The target is an SHSP domain-containing protein from the TACK group, possibly just one domain of it.

Target sequence: MVDQIKLSMDIPGVEKKNLELKVSEKTVIVRASAVIGKRNVHYYRRIDLPVEIDPDSVKARLTAGVLEITARIKPRGFREVTVE

Starting antibody Fv, numbered sequentially along each chain: VH: DVQLQESGPSLVKPSQTLSLTCSVTGDSVEGGGWSWIRKFPGNRLEYMGFVDSDGDINYNPSLKSRISITRDTSKNQYYLDLNSVTTEDTATYYCANANGEYWGQGTLVTVSA VL: DIVLTQSPATLSVTPGNSVSLSCRASQSVDDWLHWYQQKSHESPRLLIKYATERLSGIPSRFSGSGSGTDFTLSINSVETEDFGMYFCQQELYQPLTFGGGTKLEIK

In silico complex, binder last:
């Protein structure tokens, strides 16, 4: 079984070429830009995650101005401790 | 073309609140992330905090009890309030967008009796 | 807090020569390290983001390298307009922190 997180945000008018997604085990940063009418609009969002994720599992989909991001939660490691 | 401009007093007395305004043109305050940074005498830079596009606030913990960053989308401005200032708060204050590409010119604020 | 240690504190160079500026982080910041230039009486100017990505409009003589804890800003064939302060800044951990700076000055 695989635990995931899913994030979504509205970024109307953004094309994929103007979208930058930077991730770490604990943080997601979204940078994007669009022109809406005559105005430039820059989007910035920093999300500090409550759990660690696997950055290599991150997938993003931009559909109709909604950015969806999914990532697997990093499995917690068990370590056996020898009792002497 | 995005431009940021700081405004506010250049002299503040100890124990008072330092209040600054950043006026933004060429972009919407509602859409972007906006930050305050200060430069102390001796060239040390300190990131004070930011407000993101959803209105979420991130403050430097060293300032958390004293700092407030707010915005007014109708005026396309955002603000810094720093309470209970001391002479150690003397610095040049910059507003900037959160990704660091656009900065105001900076405003020197001196805290002195 | 992540401490960024920049060295040397001052670097004197004759225009035309190449230099490297060092930034060392107290723990890994992956590639979430940025470089700024600040000339006298000017605001900081972002040169390099995420260790290696030069911003549009920044001359190709500037380049960044490194990851983890050790980062370098290289300036090939320094020009007179390049003199000033250089700061690194990390974005991985809050609070965001700056290095103490390197002053690049004419020899």
């Amino acid at each position: 079984m695989v635990d995931q997180i899913k994030l979504s945000m509205d970024i109307p008018g953004v094309e994929k070429k103007n979208l930058e997604l930077k991730v770490s085990e604990k943080t997601v940063i979204v940078r994007a830009s669009a022109v809406i009418g005559k105005r430039n609009v820059h989007y910035y969002r920093r999300i500090d995650l409550p759990v660690e994720i696997d950055p290599d599992s991150v997938k993003a989909r931009l559909t109709a101005g909604v950015l969806e991001i999914t990532a697997r939660i990093k499995p917690r490691g068990f370590r056996e401790v020898t009792v002497e | 073309d995005v431009q940021l401009q700081e405004s506010g007093p250049s002299l503040v007395k100890p124990s008072q609140t330092l209040s600054l305004t950043c006026s933004v043109t060429g972009d919407s305050v509602e859409g972007g992330g906006w930050s305050w940074i200060r430069k102390f005498p001796g060239n040390r830079l300190e990131y004070m905090g930011f407000v993101d596009s959803d209105g979420d606030i991130n403050y430097n913990p060293s300032l958390k009890s004293r700092i407030s960053i707010t915005r007014d989308t109708s005026k396309n401005q955002y603000y810094l309030d720093l309470n209970s200032v001391t002479t150690e708060d003397t610095a040049t204050y910059y507003c900037a967008n959160a990704n660091g590409e656009y900065w105001g010119q900076g405003t020197l604020v001196t805290v002195s009796a | 807090d992540i401490v960024l240690t920049q060295s040397p504190a001052t670097l004197s160079v004759t225009p035309g020569n190449s230099v490297s500026l060092s930034c060392r982080a107290s723990q890994s910041v992956d590639d979430w390290l940025h470089w700024y230039q600040q000339k006298s009486h000017e605001s900081p100017r972002l040169l390099i983001k995420y260790a290696t990505e030069r911003l549009s409009g920044i001359p190709s003589r500037f380049s960044g390298s490194g990851s983890g804890t050790d980062f370098t800003l290289s300036i090939n064939s320094v020009e007179t307009e390049d003199f000033g302060m250089y700061f690194c800044q990390q974005e991985l951990y809050q609070p965001l922190t700056f290095g103490g700076g390197t002053k690049l000055e004419i020899k």

All structures and changes in binding described here are computed, and none has been checked by experiment.

## Trial 1: heavy 28 and 53

Heavy Ser28→Asp + Ser53→Thr is predicted to stabilize the complex greatly. In CDR-H1, Ser28 only grazes target Arg39 and Asn40, whereas Asp28 forms a salt bridge with the arginine. In CDR-H2, Thr53 keeps the serine's hydrogen bonds to the backbone of target Tyr44 and, a methyl group larger, also packs against target Tyr43. Elsewhere, heavy Tyr102 gains contact with target His42 while heavy Gly32 loses its backbone bond there. Either replacement could explain the gain, and both carry forward in the parent, the design each later trial builds on.

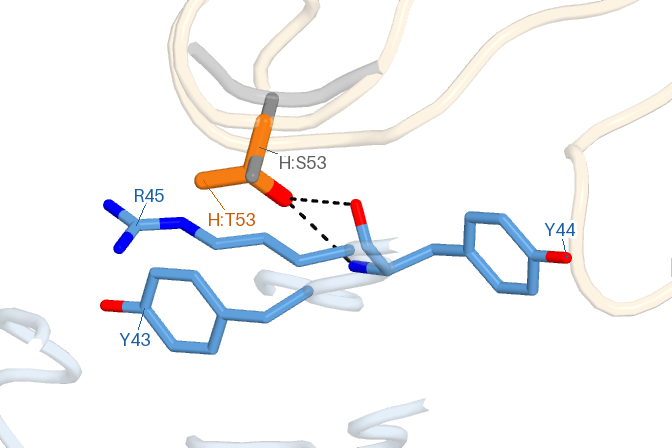
Heavy Ser53→Thr beside target Tyr43, Tyr44 and Arg45, with the old side chain gray, the new one orange and the target's residues blue. Dashes in these pictures mark polar contacts in a single prediction; the text goes by what most predictions agree on, which may be fewer bonds.

## Trial 2: heavy 33 and 52

Heavy Gly33→Lys + Asp52→Asn gives a far poorer predicted binder, with no reliable placement on the target. In the parent, Gly33 lies close to target His42 and Tyr44, and Asp52 rests against target Tyr44 and Arg45. Lysine may be too long for the glycine's space, and the pair makes the binder more positive opposite an arginine-rich surface. The parent stays.

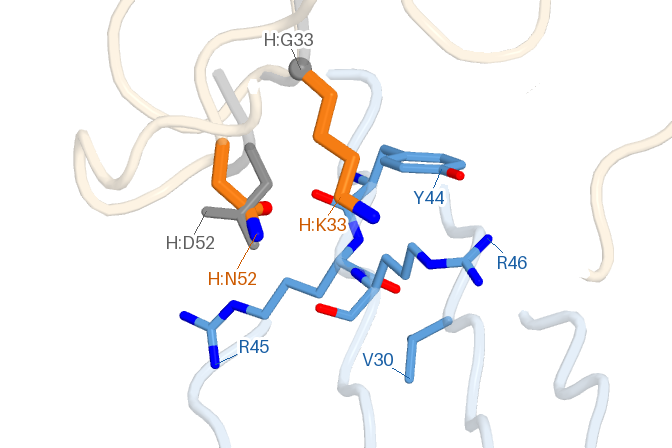
Heavy Gly33→Lys + Asp52→Asn overlaid on the parent's pose, near target Tyr44, Arg45 and Arg46.

## Trial 3: heavy 50 and 98

Heavy Phe50→Met + Ala98→Val is inferior by the score and is dropped. Met50 packs on target Tyr44 and Arg46 as the phenylalanine does, and Val98 in CDR-H3 still meets Tyr44. Heavy Tyr102 loses target His42, while heavy Gly32 regains it. These contacts offer no clear explanation, though a flat ring may suit tyrosine and arginine better than flexible methionine does.

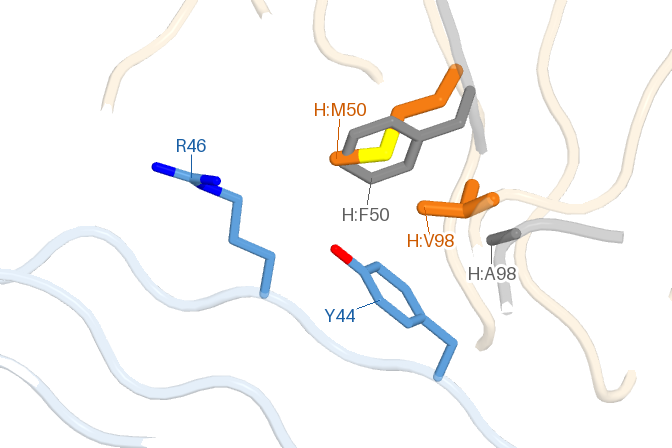
Heavy Phe50→Met + Ala98→Val with target Tyr44 and Arg46.

## Trial 4: heavy 31

Heavy Gly31→Asp is predicted to destabilize the complex severely. The CDR-H1 glycine makes only glancing contact with target Val41, His42 and Tyr43. Aspartate presses against Val41, and heavy Asn99 trades its backbone hydrogen bond to target Arg31 for packing. The likely cost is a carboxylate that sheds water to face a nonpolar side chain, with no charged partner in return. The parent is retained.

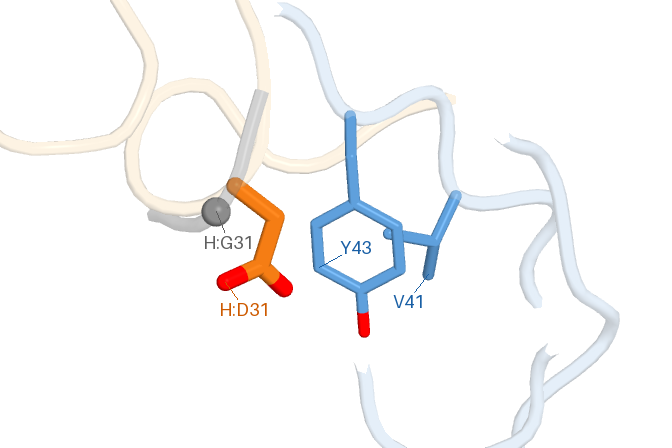
Heavy Gly31→Asp next to target Val41 and Tyr43.

## Trial 5: heavy 33 and light 31

With heavy Gly33→Phe + light Asp31→Ser, the design is predicted to bind much worse, and its position becomes uncertain. The parent's light Asp31, in CDR-L1, forms a salt bridge with target Lys22 that serine cannot supply. Heavy 33 again receives a large side chain near target His42 and Tyr44, which suggests crowding, but either change could be responsible. Neither is kept.

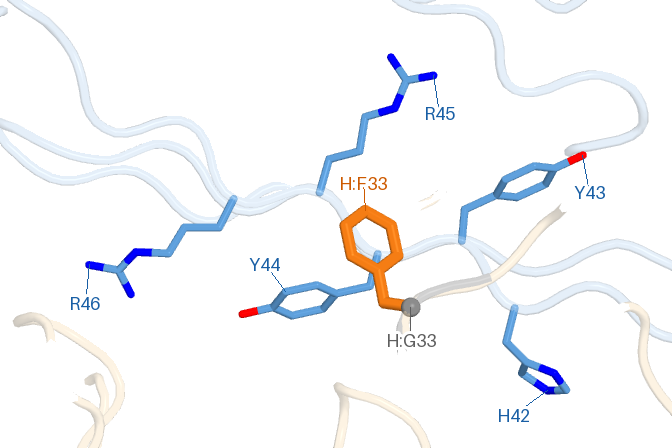
Heavy Gly33→Phe superimposed on the parent's pose, with target His42 through Arg46.

## Trial 6: heavy 52 and light 91

Heavy Asp52→Tyr + light Glu91→Gln is predicted to be very harmful, leaving no dependable model of the complex. Light Glu91 in CDR-L3 normally packs on target Ile29, pairs with target Arg31, hydrogen-bonds to target Tyr44 and reaches target Arg46 through its backbone. Glutamine keeps the shape but lacks the charge, and tyrosine removes another acid beside target Arg45. Lost charge pairing is a plausible cause, and the parent stands.

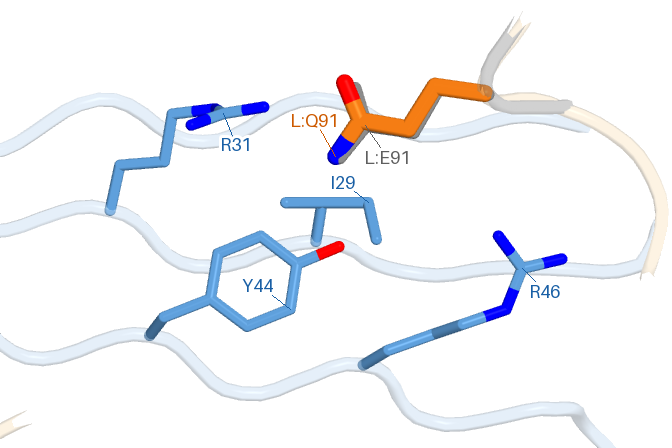
Light Glu91→Gln laid onto the parent's pose, among target Ile29, Arg31, Tyr44 and Arg46.

## Trial 7: heavy 52 and light 92

Heavy Asp52→Trp + light Leu92→Ser is far inferior by the score and cannot be placed with confidence. The parent's light Leu92 bonds to target Arg46 through its backbone, which serine could in principle do too. Suspicion therefore falls on tryptophan, bulky and uncharged where aspartate meets target Tyr44 and Arg45, although Asp52 is never replaced alone. The pair is discarded.

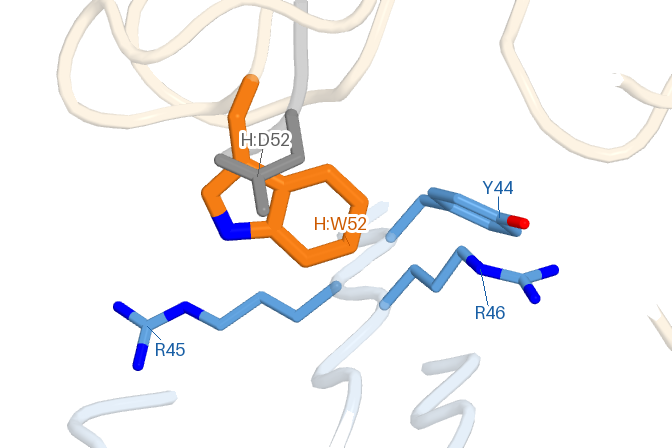
Heavy Asp52→Trp overlaid on the parent's pose, by target Tyr44, Arg45 and Arg46.

## Trial 8: heavy 31

Heavy Gly31→Leu yields a better predicted binder and becomes the new parent. Leucine turns the glycine's slight contact into packing on target Val41, although heavy Asn99 loses a hydrogen bond to target Arg31. Compare trial 4, where aspartate reaches the same valine with the opposite result. The site apparently has room for a side chain and rewards a hydrophobic one.

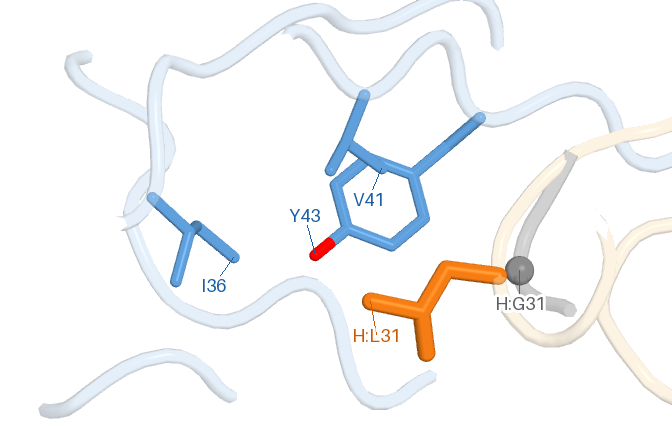
Heavy Gly31→Leu with target Ile36, Val41 and Tyr43.

## Trial 9: light 30 and 32

Light Asp30→Glu + Trp32→Phe, both in CDR-L1, is predicted to be helpful. Asp30 scarcely reaches target Ser24, while glutamate, one methylene longer, hydrogen-bonds to it. Phe32 gives up the tryptophan's contact with target Thr27 but still covers target Lys22, Val23, Ser24 and Ile29. The gain may come from the new bond, a better-fitting ring, or both. Both replacements join the parent.

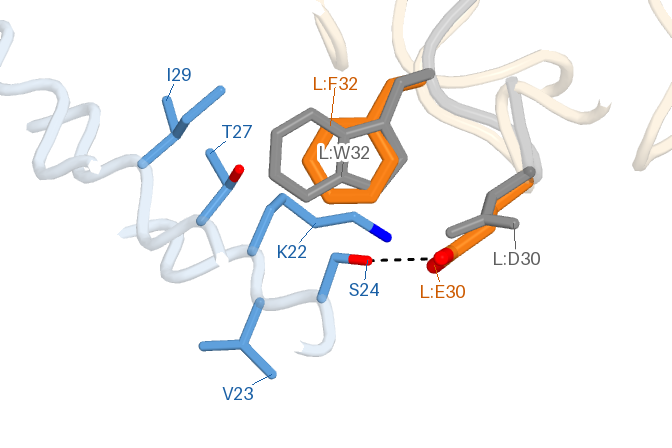
Light Asp30→Glu + Trp32→Phe against target Lys22, Val23, Ser24, Thr27 and Ile29.

## Trial 10: heavy 27

Heavy Asp27→Tyr is predicted to bind far worse and is set aside. Aspartate packs on target Val41 and hydrogen-bonds to target His42. Tyrosine packs on both and bonds to the histidine's backbone instead, but heavy Gly26 loses its backbone pairing with target Asn40, and heavy Asp52 loses contact with target Tyr44. The ring probably shifts CDR-H1 along the target strand, so added contact at one position costs contacts elsewhere.

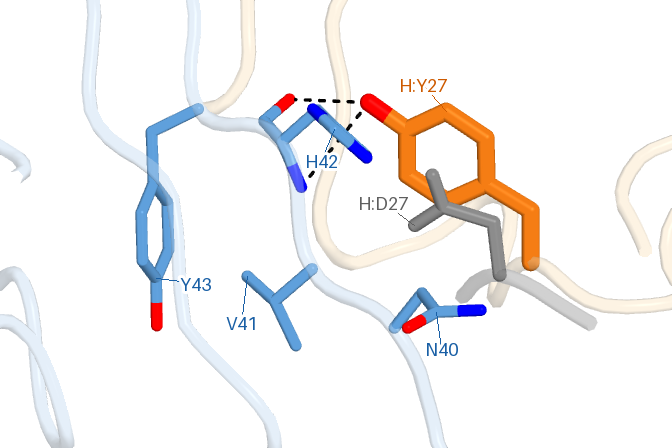
Heavy Asp27→Tyr alongside target Asn40, Val41, His42 and Tyr43.

## Trial 11: light 91 and 92

Light Glu91→Gly + Leu92→Asp is predicted to destabilize the complex sharply, and no trustworthy pose emerges. Glycine removes the side chain that joins target Ile29, Arg31 and Tyr44. An acid one position along, where the parent uses its backbone to bond to target Arg46, does not rescue the design. Together with trial 6, this suggests that the charge belongs at light 91, though neither trial isolates it. The parent is unchanged.

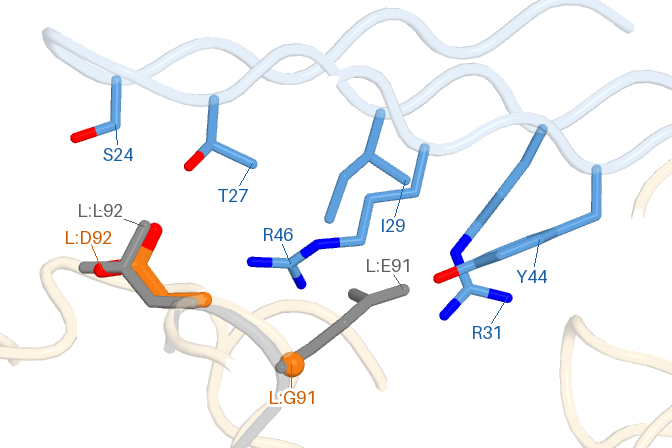
Light Glu91→Gly + Leu92→Asp placed on the parent's pose, near target Ile29, Arg31, Tyr44 and Arg46.

## Trial 12: light 32

Light Phe32→Arg makes a much poorer predicted binder, with no well-defined pose, and is not adopted. The parent's ring lies across target Lys22, Val23, Ser24 and Ile29. Arginine would bring positive charge beside the lysine and cover the nonpolar residues poorly. Since tryptophan and phenylalanine both fit here, the patch seems to prefer an uncharged aromatic face.

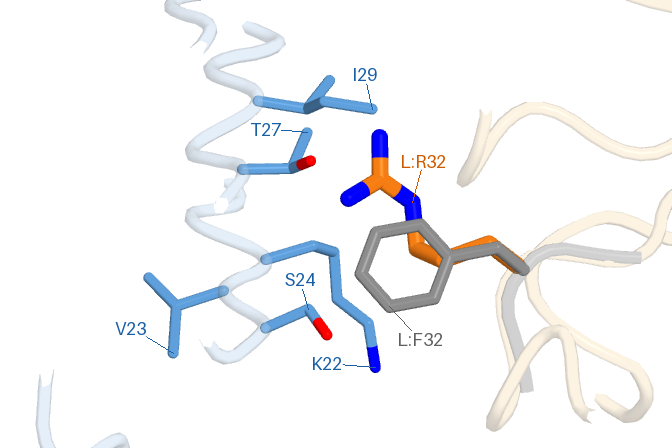
Light Phe32→Arg superimposed on the parent's pose, with target Lys22, Val23, Ser24 and Ile29.

## Trial 13: heavy 56 and 99

Heavy Asp56→Gly + Asn99→Ser is predicted to be harmless, scoring about level with the parent, which stays. Position 56 in CDR-H2 has no lasting target contact before or after. In CDR-H3, Ser99 keeps the backbone hydrogen bond to target Arg31 but lacks the asparagine's bond to the backbone of target Tyr43 and its packing on target Tyr44. Those contacts appear dispensable, unless the two replacements offset each other.

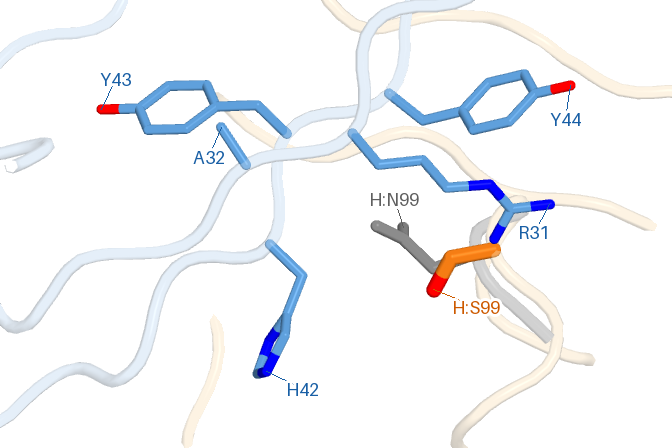
Heavy Asn99→Ser near target Arg31, Tyr43 and Tyr44.

## Trial 14: light 53 and 94

Light Glu53→Tyr + Gln94→His is predicted to bind worse. Tyr53 in CDR-L2 removes a negative charge near target Glu20, which ought to help, but finds no stable contact. In CDR-L3, Gln94 packs on target Arg46 and hydrogen-bonds to target Asp48, whereas histidine only brushes the arginine. Light Glu30 also loses its bond to target Ser24. These losses probably outweigh any relief from repulsion, and the pair is left behind.

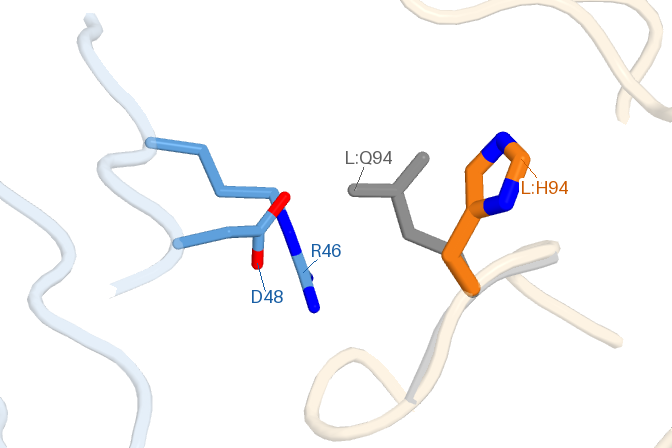
Light Gln94→His with target Arg46 and Asp48.

## Trial 15: heavy 34 and 99

Heavy Trp34→Leu + Asn99→Gly is inferior by the score, so the parent remains. Gly99 loses the asparagine's hydrogen bonds and only skims target Arg31 and Tyr44. Neither residue at heavy 34 engages the target consistently, yet CDR-H1 rearranges. Heavy Gly26, Asp27 and Asp28 lose their bonds to target Asn40, His42 and Arg39, respectively. Heavy Glu30 takes over the Arg39 salt bridge, and both it and Asp28 pair with the Asn40 backbone. Trp34 may support the loop from within, though glycine's flexibility could also contribute.

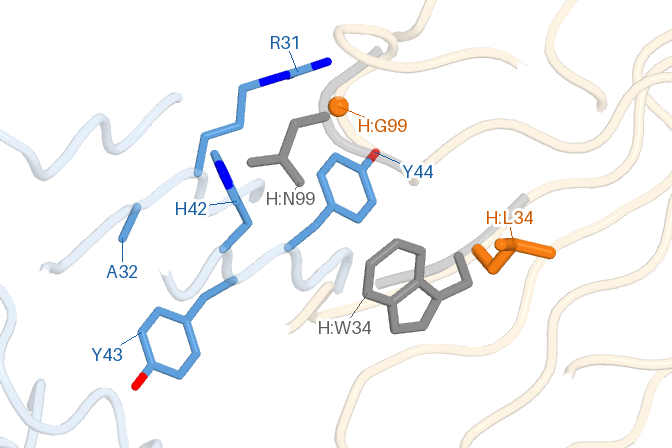
Heavy Trp34→Leu + Asn99→Gly with target Arg31, His42, Tyr43 and Tyr44.

## The best design

The best design is the parent formed in trial 9, carrying heavy Ser28→Asp + Gly31→Leu + Ser53→Thr and light Asp30→Glu + Trp32→Phe. It is predicted to bind far better than the starting antibody, with a confidently modelled interface.

Final sequence: VH: DVQLQESGPSLVKPSQTLSLTCSVTGDDVELGGWSWIRKFPGNRLEYMGFVDTDGDINYNPSLKSRISITRDTSKNQYYLDLNSVTTEDTATYYCANANGEYWGQGTLVTVSA VL: DIVLTQSPATLSVTPGNSVSLSCRASQSVEDFLHWYQQKSHESPRLLIKYATERLSGIPSRFSGSGSGTDFTLSINSVETEDFGMYFCQQELYQPLTFGGGTKLEIK

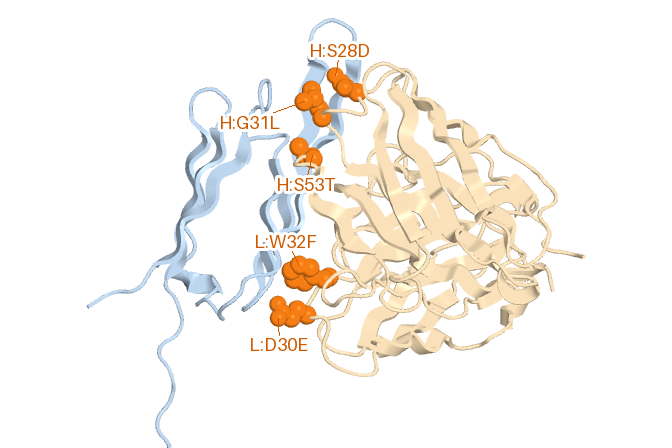
The whole final complex, with the target pale blue, the binder pale orange and side chains that differ from the start as orange spheres.

## What this target wants

The predictions favor acids facing the target's basic residues: heavy Asp28 at Arg39, heavy Asp52 and Asp54 at Arg45, light Asp31 at Lys22, and light Glu91 at Arg31. Light Lys49 supplies the reverse pairing with target Glu20.

They also favor a hydrophobic heavy 31 against target Val41, an aromatic light 32 over target Lys22 and Ile29, and heavy Phe50 on target Tyr44 and Arg46. Heavy Gly26 and Thr53 pair with the target's backbone, while heavy Asp27, light Glu30 and light Gln94 hydrogen-bond to target His42, Ser24 and Asp48, respectively.

Single replacements argue against an acid at heavy 31, a large ring at heavy 27 and arginine at light 32. Paired replacements, less conclusively, warn against enlarging heavy Gly33, removing heavy Asp52 or light Glu91, or changing heavy Trp34 together with Asn99.